Designing an antibody against the mRNA interferase HigB

This site on HigB, an mRNA interferase from Gammaproteobacteria, posed a problem of mixed chemistry. Methionine, proline and aromatic side chains lay among lysines, an arginine, histidines and acids, so a binder had to cover nonpolar surface while compensating polar groups for the water they lost. The structures here were computed, and each outcome reflects a prediction about the interface rather than a measured affinity.

Target sequence: MHVISIKPFHEAAKKYPNRRLAIMDAYRVLRKANFKSPDEMRKVFPSLGNFKYEDKWWIVDIGGNKLRLIAFIQFMHNRMYVKHIFSHGSN

Starting antibody Fv: VH: EVQLVQSGAEVKKPGESLKISCKGSGYTFTDSWIGWVRQMPGKGLEWMGIIAPRSSYTRYSPSFQGQVTISADKSITTAYLQWSSLKASDTAMYYCARYYYDGTYSELHWGQGTLVTVSS VL: DIVMTQTPLSSPVTLGQPASISCRSSQSLQDPGFYTLLYWLQQRPGQPPRLLIYEASNRASGVPDRFSGSGAGTDFTLKISRVEAEDVGVYYCMQTLQEPLTFGGGTKVEIK

A model of the two together, with the target as the first chain:
């Protein structure tokens, strides 16, 4: 999937250095994947859900379920825009 | 070469059911999306909905939600559009369209159309 | 729903002369990744639609270079630099940013 961009992953890796490998592994998995539907993506990321109030905005847990990723995902165009990566339950 | 071949023209009465087909060839059926588009006589194009055949993930226009069923059978590379009870206002040309994005280029291929006529 | 408005409804053009078709959307067609999800289709008489332009300005495979798309945000233009007889038909803009996918009302290009 075309992931726009790697920058939120680098920023998250700096902010959460004990999760850096898991964060960058999530980027590599997303980058290599070709999900044609939310159901296909949910097989790899079981926490995938719609982000409230917004069509095509999704939320998924990464980094051993310690971090949340918010993205705009266009399955038809095989593209995603990553807006935020932040701590799930450690805040 | 990419081809979408649709089932033949239909003449129906109100209240009858109908299932029209769109058979794809010359590409990997499960790597693409199949959309359905209505064109009423002398009118423009209307998006009805879309399916990803690999998972059967389906989305409808609100105008057509509950009015039609979109489905696919990947074993025979065929998508379907189905009505349980036709109305005279369903008289139109119906197109299937294959959407594919290869990472750089968008491809959009259309079937030849299926004319559906519903009259008493 | 994103409303797509095309002008003119009809564009009679002398053979070999340019044609210009306008499409306006009720909201910006730019996605969060900065792609502009505007498409142009051609429907020749008695034929299915054909993709001409994807993502506002990119010609689809096999489309002659006399076709060009431009615009951003809410205002888009399809230009035919020199109209040929085979260019007669109805042209539609389409957006894929938001469901339902929506089309403009069409612009008929004809030879005068």
């Amino acid at each position: 999937m075309h992931v726009i961009s790697i920058k939120p992953f680098h920023e998250a890796a700096k902010k959460y250095p004990n999760r850096r490998l898991a964060i960058m592994d999530a980027y590599r998995v997303l980058r290599k994947a070709n999900f044609k539907s939310p159901d296909e993506m949910r097989k790899v990321f079981p926490s995938l859900g719609n982000f409230k109030y917004e069509d095509k905005w999704w939320i998924v847990d990464i980094g051993g379920n310690k971090l949340r990723l918010i993205a705009f995902i266009q399955f038809m165009h095989n593209r995603m825009y990553v807006k935020h990566i932040f701590s799930h339950g450690s805040n | 070469e990419v081809q979408l071949v649709q089932s033949g023209a239909e003449v129906k009465k109100p209240g009858e059911s109908l299932k029209i087909s769109c058979k794809g060839s010359g590409y990997t059926f499960t790597d693409s999306w199949i959309g359905w588009v209505r064109q009423m006589p002398g009118k423009g194009l209307e998006w009805m909905g879309i399916i990803a055949p690999r998972s059967s993930y389906t989305r409808y226009s609100p105008s057509f939600q509950g009015q039609v069923t979109i489905s696919a059978d990947k074993s025979i590379t065929t998508a379907y559009l189905q009505w349980s009870s036709l109305k005279a206002s369903d008289t139109a040309m119906y197109y299937c369209a294959r959407y594919y994005y290869d990472g750089t280029y968008s491809e959009l291929h259309w079937g030849q159309g299926t004319l559906v006529t519903v009259s008493s | 729903d994103i409303v797509m408005t095309q002008t003119p409804l009809s564009s009679p053009v002398t053979l070999g002369q340019p044609a210009s078709i306008s499409c306006r959307s009720s909201q910006s067609l730019q996605d969060p990744g900065f792609y502009t999800l505007l498409y142009w289709l051609q429907q020749r008489p008695g034929q299915p639609p054909r993709l001409l332009i994807y993502e506002a300005s990119n010609r689809a495979s096999g489309v002659p270079d006399r076709f060009s798309g431009s615009g951003a945000g809410t205002d888009f233009t399809l230009k035919i630099s020199r109209v040929e007889a085979e260019d007669v038909g109805v042209y539609y803009c389409m957006q894929t940013l938001q469901e339902p996918l929506t089309f403009g009302g069409g612009t008929k290009v004809e030879i005068k």

Numbering is sequential along each chain and follows no antibody convention. Antibody residues are marked heavy or light, and unmarked numbered residues belong to HigB. Each variant was made from, and compared with, the best design so far, called the template.

1. Heavy Tyr57 to Arg, in CDR-H2, was predicted to bind far more weakly. The tyrosine had rested against Ser37 and Pro38 of HigB, where a loop entered a helix. The variant could not be placed reliably on the target, so the loss of ring packing was only a possible explanation.

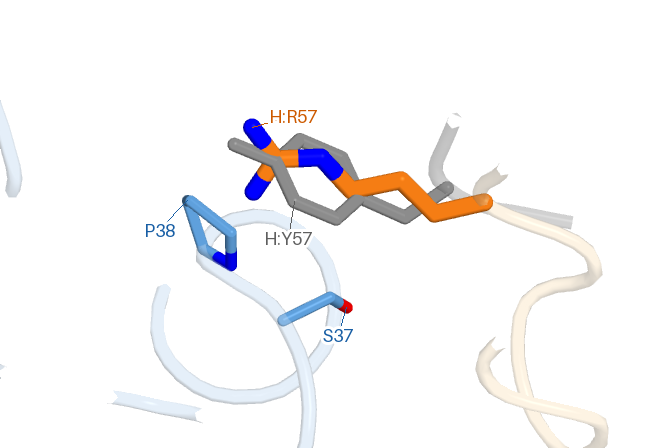
Heavy Tyr57 to Arg, with the old side chain in gray, the new one in orange and HigB Ser37 and Pro38 in blue. Here and below, any dashes link polar atoms that lie close in one sampled model; the description keeps to bonds found in a majority of the models.

2. Light Tyr35 to Phe, in CDR-L1, left predicted affinity about the same and was not kept. Both rings lay against Ile4 and Arg79, while elsewhere heavy Arg54 stopped packing against Glu40. The hydroxyl apparently added little in this template.

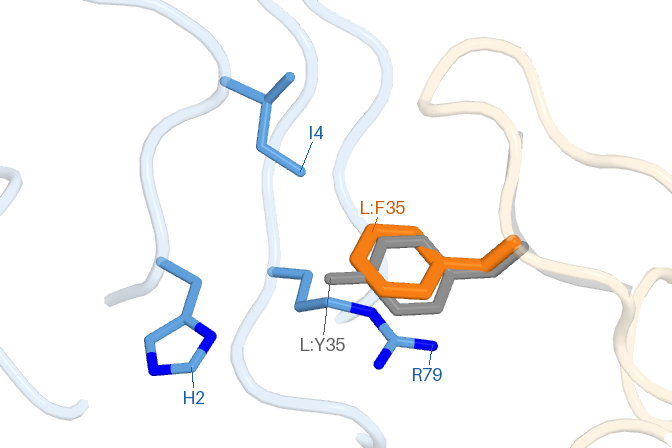
Light Tyr35 to Phe, with HigB His2, Ile4 and Arg79.

3. With light Tyr35 to Glu, computed binding went down. Glutamate still touched Arg79, without forming a salt bridge, but no longer reached Ile4. Light Asp31 traded its hydrogen bond to Gln74 for a salt bridge with Arg79, and heavy Ser55 lost its bond to Ser37. Since phenylalanine had been tolerated, a ring covering the nonpolar Ile4 probably mattered more than a charge opposite Arg79.

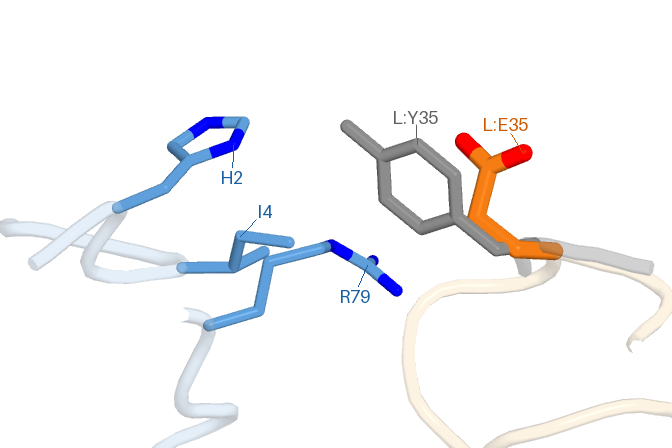
Light Tyr35 to Glu, beside HigB His2, Ile4 and Arg79.

4. Light Gly33 to Ala, in CDR-L1, was computed to be roughly neutral. Glycine had only grazed Ile4 and Tyr81, whereas alanine settled against both. The added nonpolar contact brought no clear benefit, and the template kept glycine.

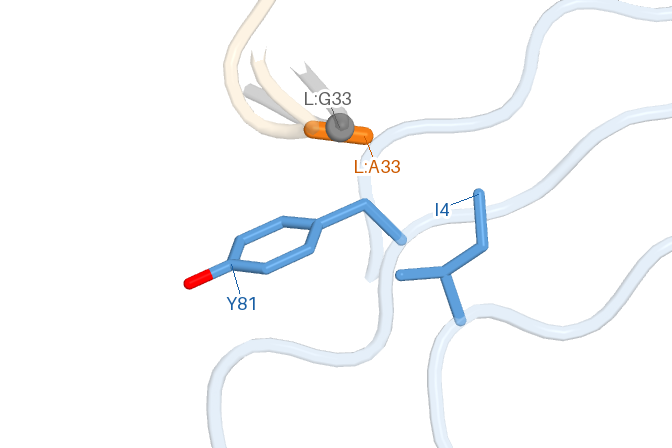
Light Gly33 to Ala, with HigB Ile4 and Tyr81.

5. Heavy Ser55 to Asp, in CDR-H2, made little difference to predicted binding. Aspartate preserved the hydrogen bond to Ser37 but brought a negative charge near Asp39 and Glu40, and heavy Arg54 lost its packing against Glu40. The like charges seemed to be tolerated, but serine stayed.

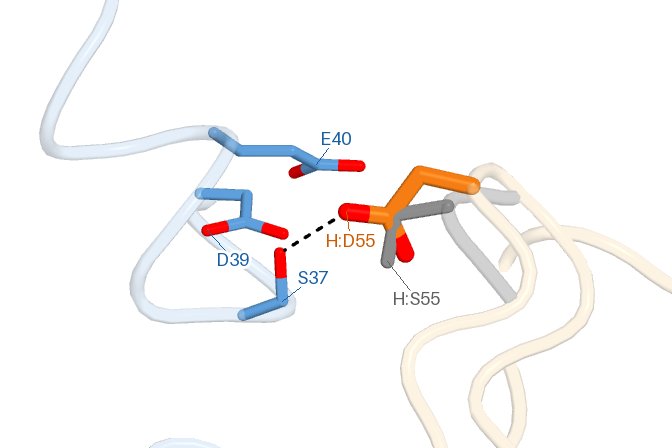
Heavy Ser55 to Asp, near HigB Ser37, Asp39 and Glu40.

6. Heavy Trp33 to His, in CDR-H1, was predicted to bind far more tightly and became the template. Tryptophan had contacted Lys36, Phe75 and Met76. Histidine gave up Phe75, kept the others and hydrogen bonded to the Lys36 backbone. Heavy Ser55 also gained a bond to Asp39, and light Thr96 came against Met76. The smaller, more polar ring plausibly satisfied a backbone group while letting neighboring loops fit more closely.

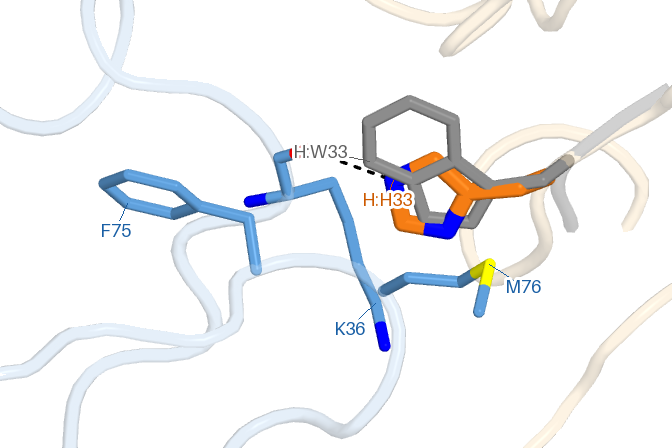
Heavy Trp33 to His, with HigB Lys36, Phe75 and Met76.

7. For heavy Tyr57 to Lys, predicted affinity was far lower. In the new template, tyrosine spanned Ser37, Pro38 and Asp39, but lysine reached only Ser37. Hydrogen bonds from heavy Ser55 to Asp39, light Asp31 to Gln74 and the light Thr96 backbone to Lys56 disappeared, although light Tyr39 met His77. Together with the arginine result, this suggested that the start of the helix suited a flat ring better than a flexible cation, despite the nearby acids.

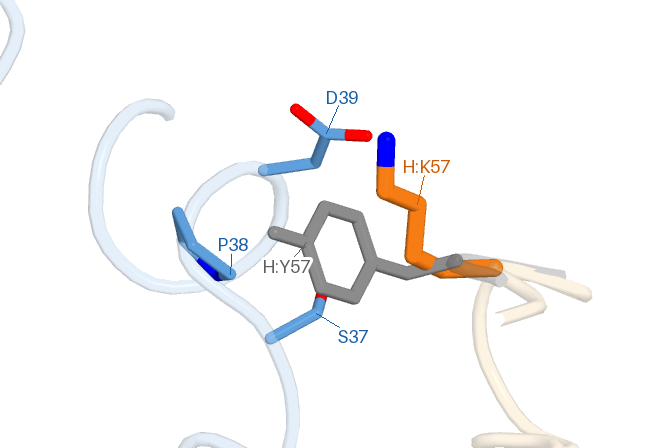
Heavy Tyr57 to Lys, beside HigB Ser37, Pro38 and Asp39.

8. Heavy Tyr99 to Phe, in CDR-H3, left computed binding essentially unchanged and was not carried forward. The ring still lay against Met76 and His77. Its hydrogen bond to His77 was gone, while light Tyr39 gained contact with that residue. The hydroxyl therefore appeared dispensable.

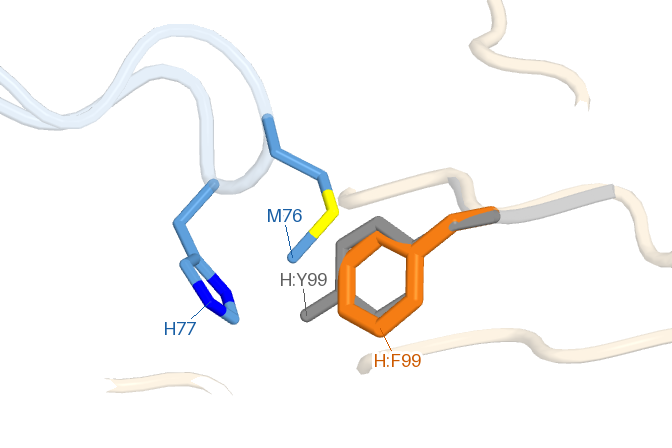
Heavy Tyr99 to Phe, with HigB Met76 and His77.

9. Light Leu97 to Asp, in CDR-L3, was predicted to weaken binding greatly. The position kept its backbone hydrogen bond to Lys56 and added a salt bridge with it. However, the light Thr96 backbone lost its bond to Lys56, and heavy Tyr99 lost both its packing and its hydrogen bond at His77. The new charge pair may have come at the expense of the fit around His77.

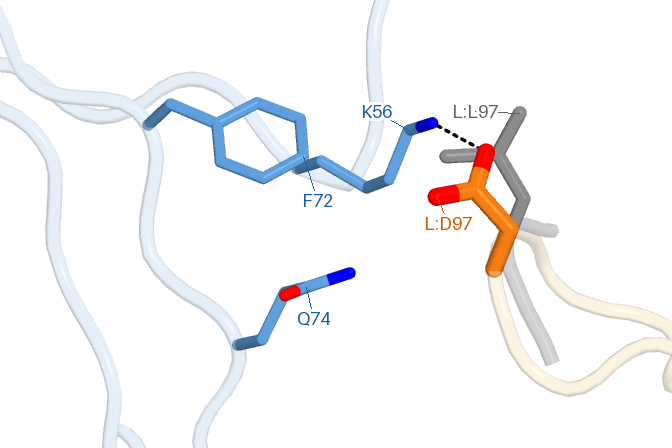
Light Leu97 to Asp, near HigB Lys56, Phe72 and Gln74.

10. Light Gly33 to Ile was computed to be strongly unfavorable. Isoleucine pressed against Ile4, Met80 and Tyr81, where glycine had made hardly any contact, but light Tyr35 lost its hold on Ile4. Given that alanine had been tolerated, there seemed to be room for a methyl group but not for a bulky branched side chain.

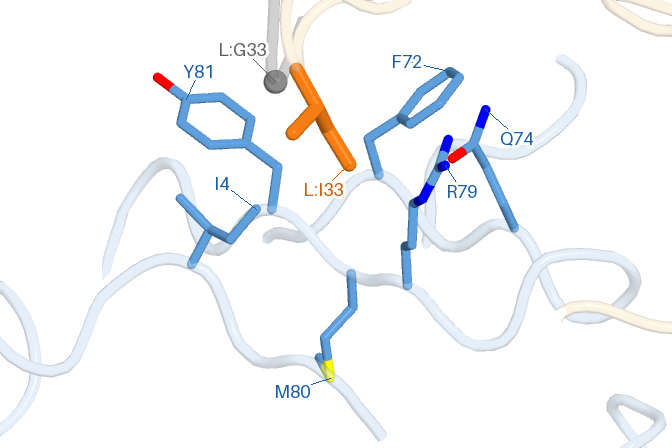
Light Gly33 to Ile, with HigB residues including Ile4, Met80 and Tyr81.

11. Heavy Arg54 to Asn, in CDR-H2, was predicted to bind more weakly. Arginine had bonded to the Asn34 backbone and lain along Glu40, forming a salt bridge with it, whereas asparagine scarcely reached Glu40. The bonds from heavy Ser55 to Asp39 and from the light Thr96 backbone to Lys56 also went, though heavy Tyr101 picked up His2. Length and positive charge probably both contributed, but this substitution did not separate them.

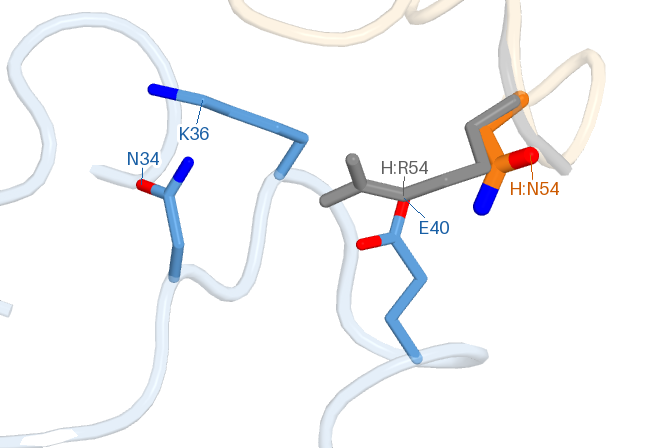
Heavy Arg54 to Asn, with HigB Asn34, Lys36 and Glu40.

12. After heavy Gly103 to His, in CDR-H3, predicted affinity stayed about level. Histidine leaned on His2, which glycine had only brushed. Light Asp31 gained a salt bridge with Arg79 but left Phe72, and heavy Tyr101 lost contact with Arg79. Gains and losses may have cancelled, and glycine was retained.

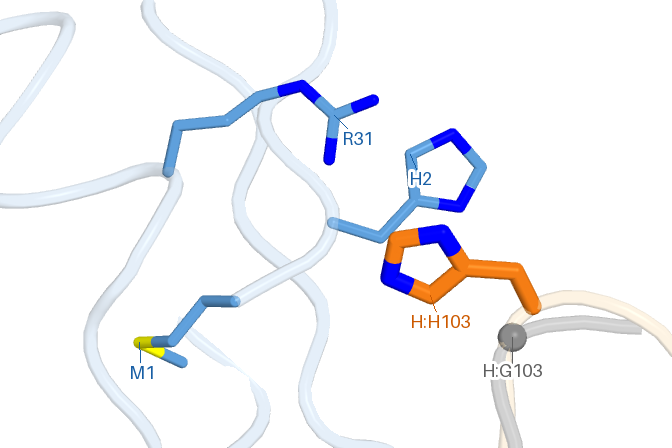
Heavy Gly103 to His, near HigB Met1, His2 and Arg31.

13. With light Thr96 to Asp, in CDR-L3, computed binding went down sharply. Aspartate kept the backbone hydrogen bond to Lys56 and the bond to His77 but lost the packing against Met76, while light Tyr39 gained a bond to His77. These modest changes did not explain so large a drop. One possibility was the cost of stripping water from a carboxylate within the interface.

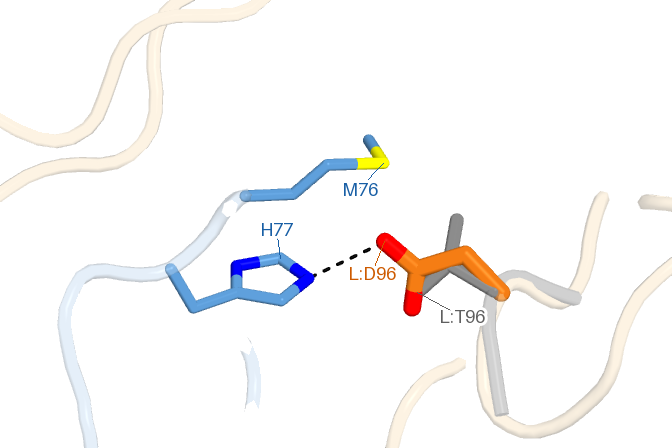
Light Thr96 to Asp, with HigB Met76 and His77.

14. Heavy Tyr101 to His, in CDR-H3, was predicted to strengthen binding and joined heavy His33 in the template. Tyrosine had simply rested against His77 and Arg79. Histidine kept the His77 contact and hydrogen bonded to the His77 backbone and to Arg79. The neighboring main chain also formed bonds, from heavy Asp102 to Asn78 and from heavy Gly103 to Arg79 and the His77 backbone, although light Thr96 lost its backbone bond to Lys56. The compact polar ring probably let CDR-H3 draw close enough to form this network.

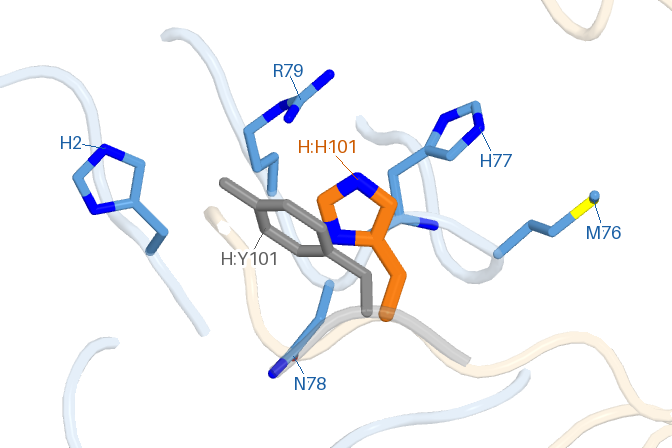
Heavy Tyr101 to His, with HigB residues including His77, Asn78 and Arg79.

15. Light Thr96 to Leu lowered predicted affinity, so threonine stayed. Threonine had hydrogen bonded to His77, whereas leucine lay against that residue and bonded to it only through the backbone. Heavy His101 lost its bond to Arg79, heavy Tyr57 its contact with Asp39, and light Pro32 its contact with Trp57. Taken with the aspartate result, this pointed to a preference for a small, polar, uncharged side chain.

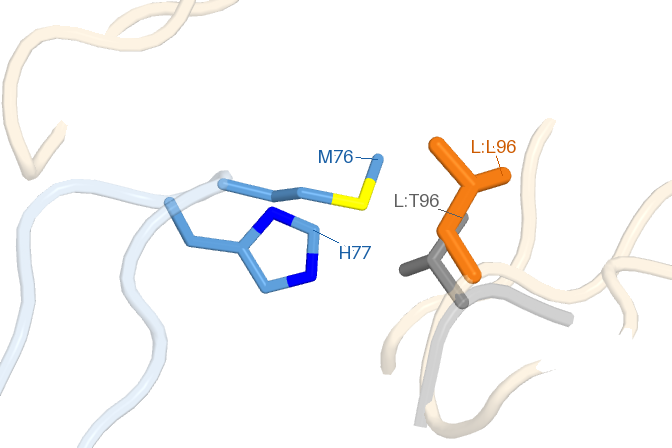
Light Thr96 to Leu, beside HigB Met76 and His77.

The best design overall was variant 14, which carried heavy Trp33 to His and heavy Tyr101 to His. It was predicted to bind far more tightly than the starting antibody, and its interface was modelled with confidence.

Final sequence: VH: EVQLVQSGAEVKKPGESLKISCKGSGYTFTDSHIGWVRQMPGKGLEWMGIIAPRSSYTRYSPSFQGQVTISADKSITTAYLQWSSLKASDTAMYYCARYYHDGTYSELHWGQGTLVTVSS VL: DIVMTQTPLSSPVTLGQPASISCRSSQSLQDPGFYTLLYWLQQRPGQPPRLLIYEASNRASGVPDRFSGSGAGTDFTLKISRVEAEDVGVYYCMQTLQEPLTFGGGTKVEIK

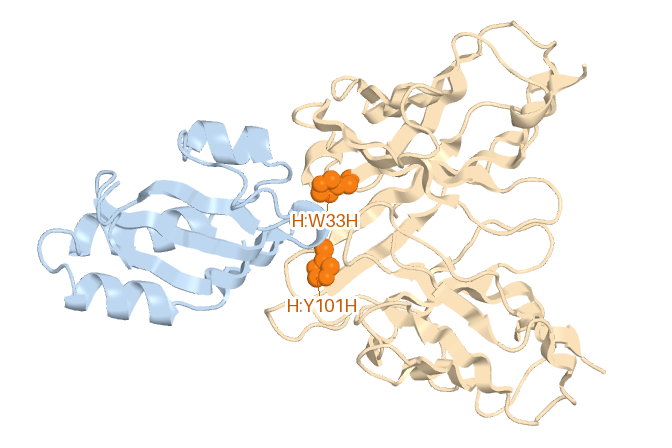
The whole final complex, with HigB in pale blue, the antibody in pale orange and the substituted side chains, heavy His33 and heavy His101, as orange spheres.

The predictions favored a binder that engaged two stretches of HigB, Asn34 to Glu40 and Met76 to Arg79. At heavy 33 and heavy 101 they favored histidine, a compact ring that could both pack and hydrogen bond to the target backbone. They also preferred an aromatic ring at heavy 57 over Pro38, a long cation at heavy 54 beside Glu40, and a small neutral polar residue at light 96 beside His77. Either tyrosine or phenylalanine served at light 35 and heavy 99. Light Pro32 against Trp57, Phe72 and Tyr81, heavy Ile50 against Met76, and the salt bridge from light Glu55 to Arg79 also belonged to the modelled interface, but these positions were never varied.

The predictions disfavored cations at heavy 57, a short neutral residue at heavy 54, bulky branched side chains at light 33 and light 96, and acids at light 35, light 96 and light 97. An added salt bridge or nonpolar contact was not enough by itself. Computed binding rose where a smaller ring kept some of the old packing, bonded to the HigB backbone and was accompanied by new hydrogen bonds nearby.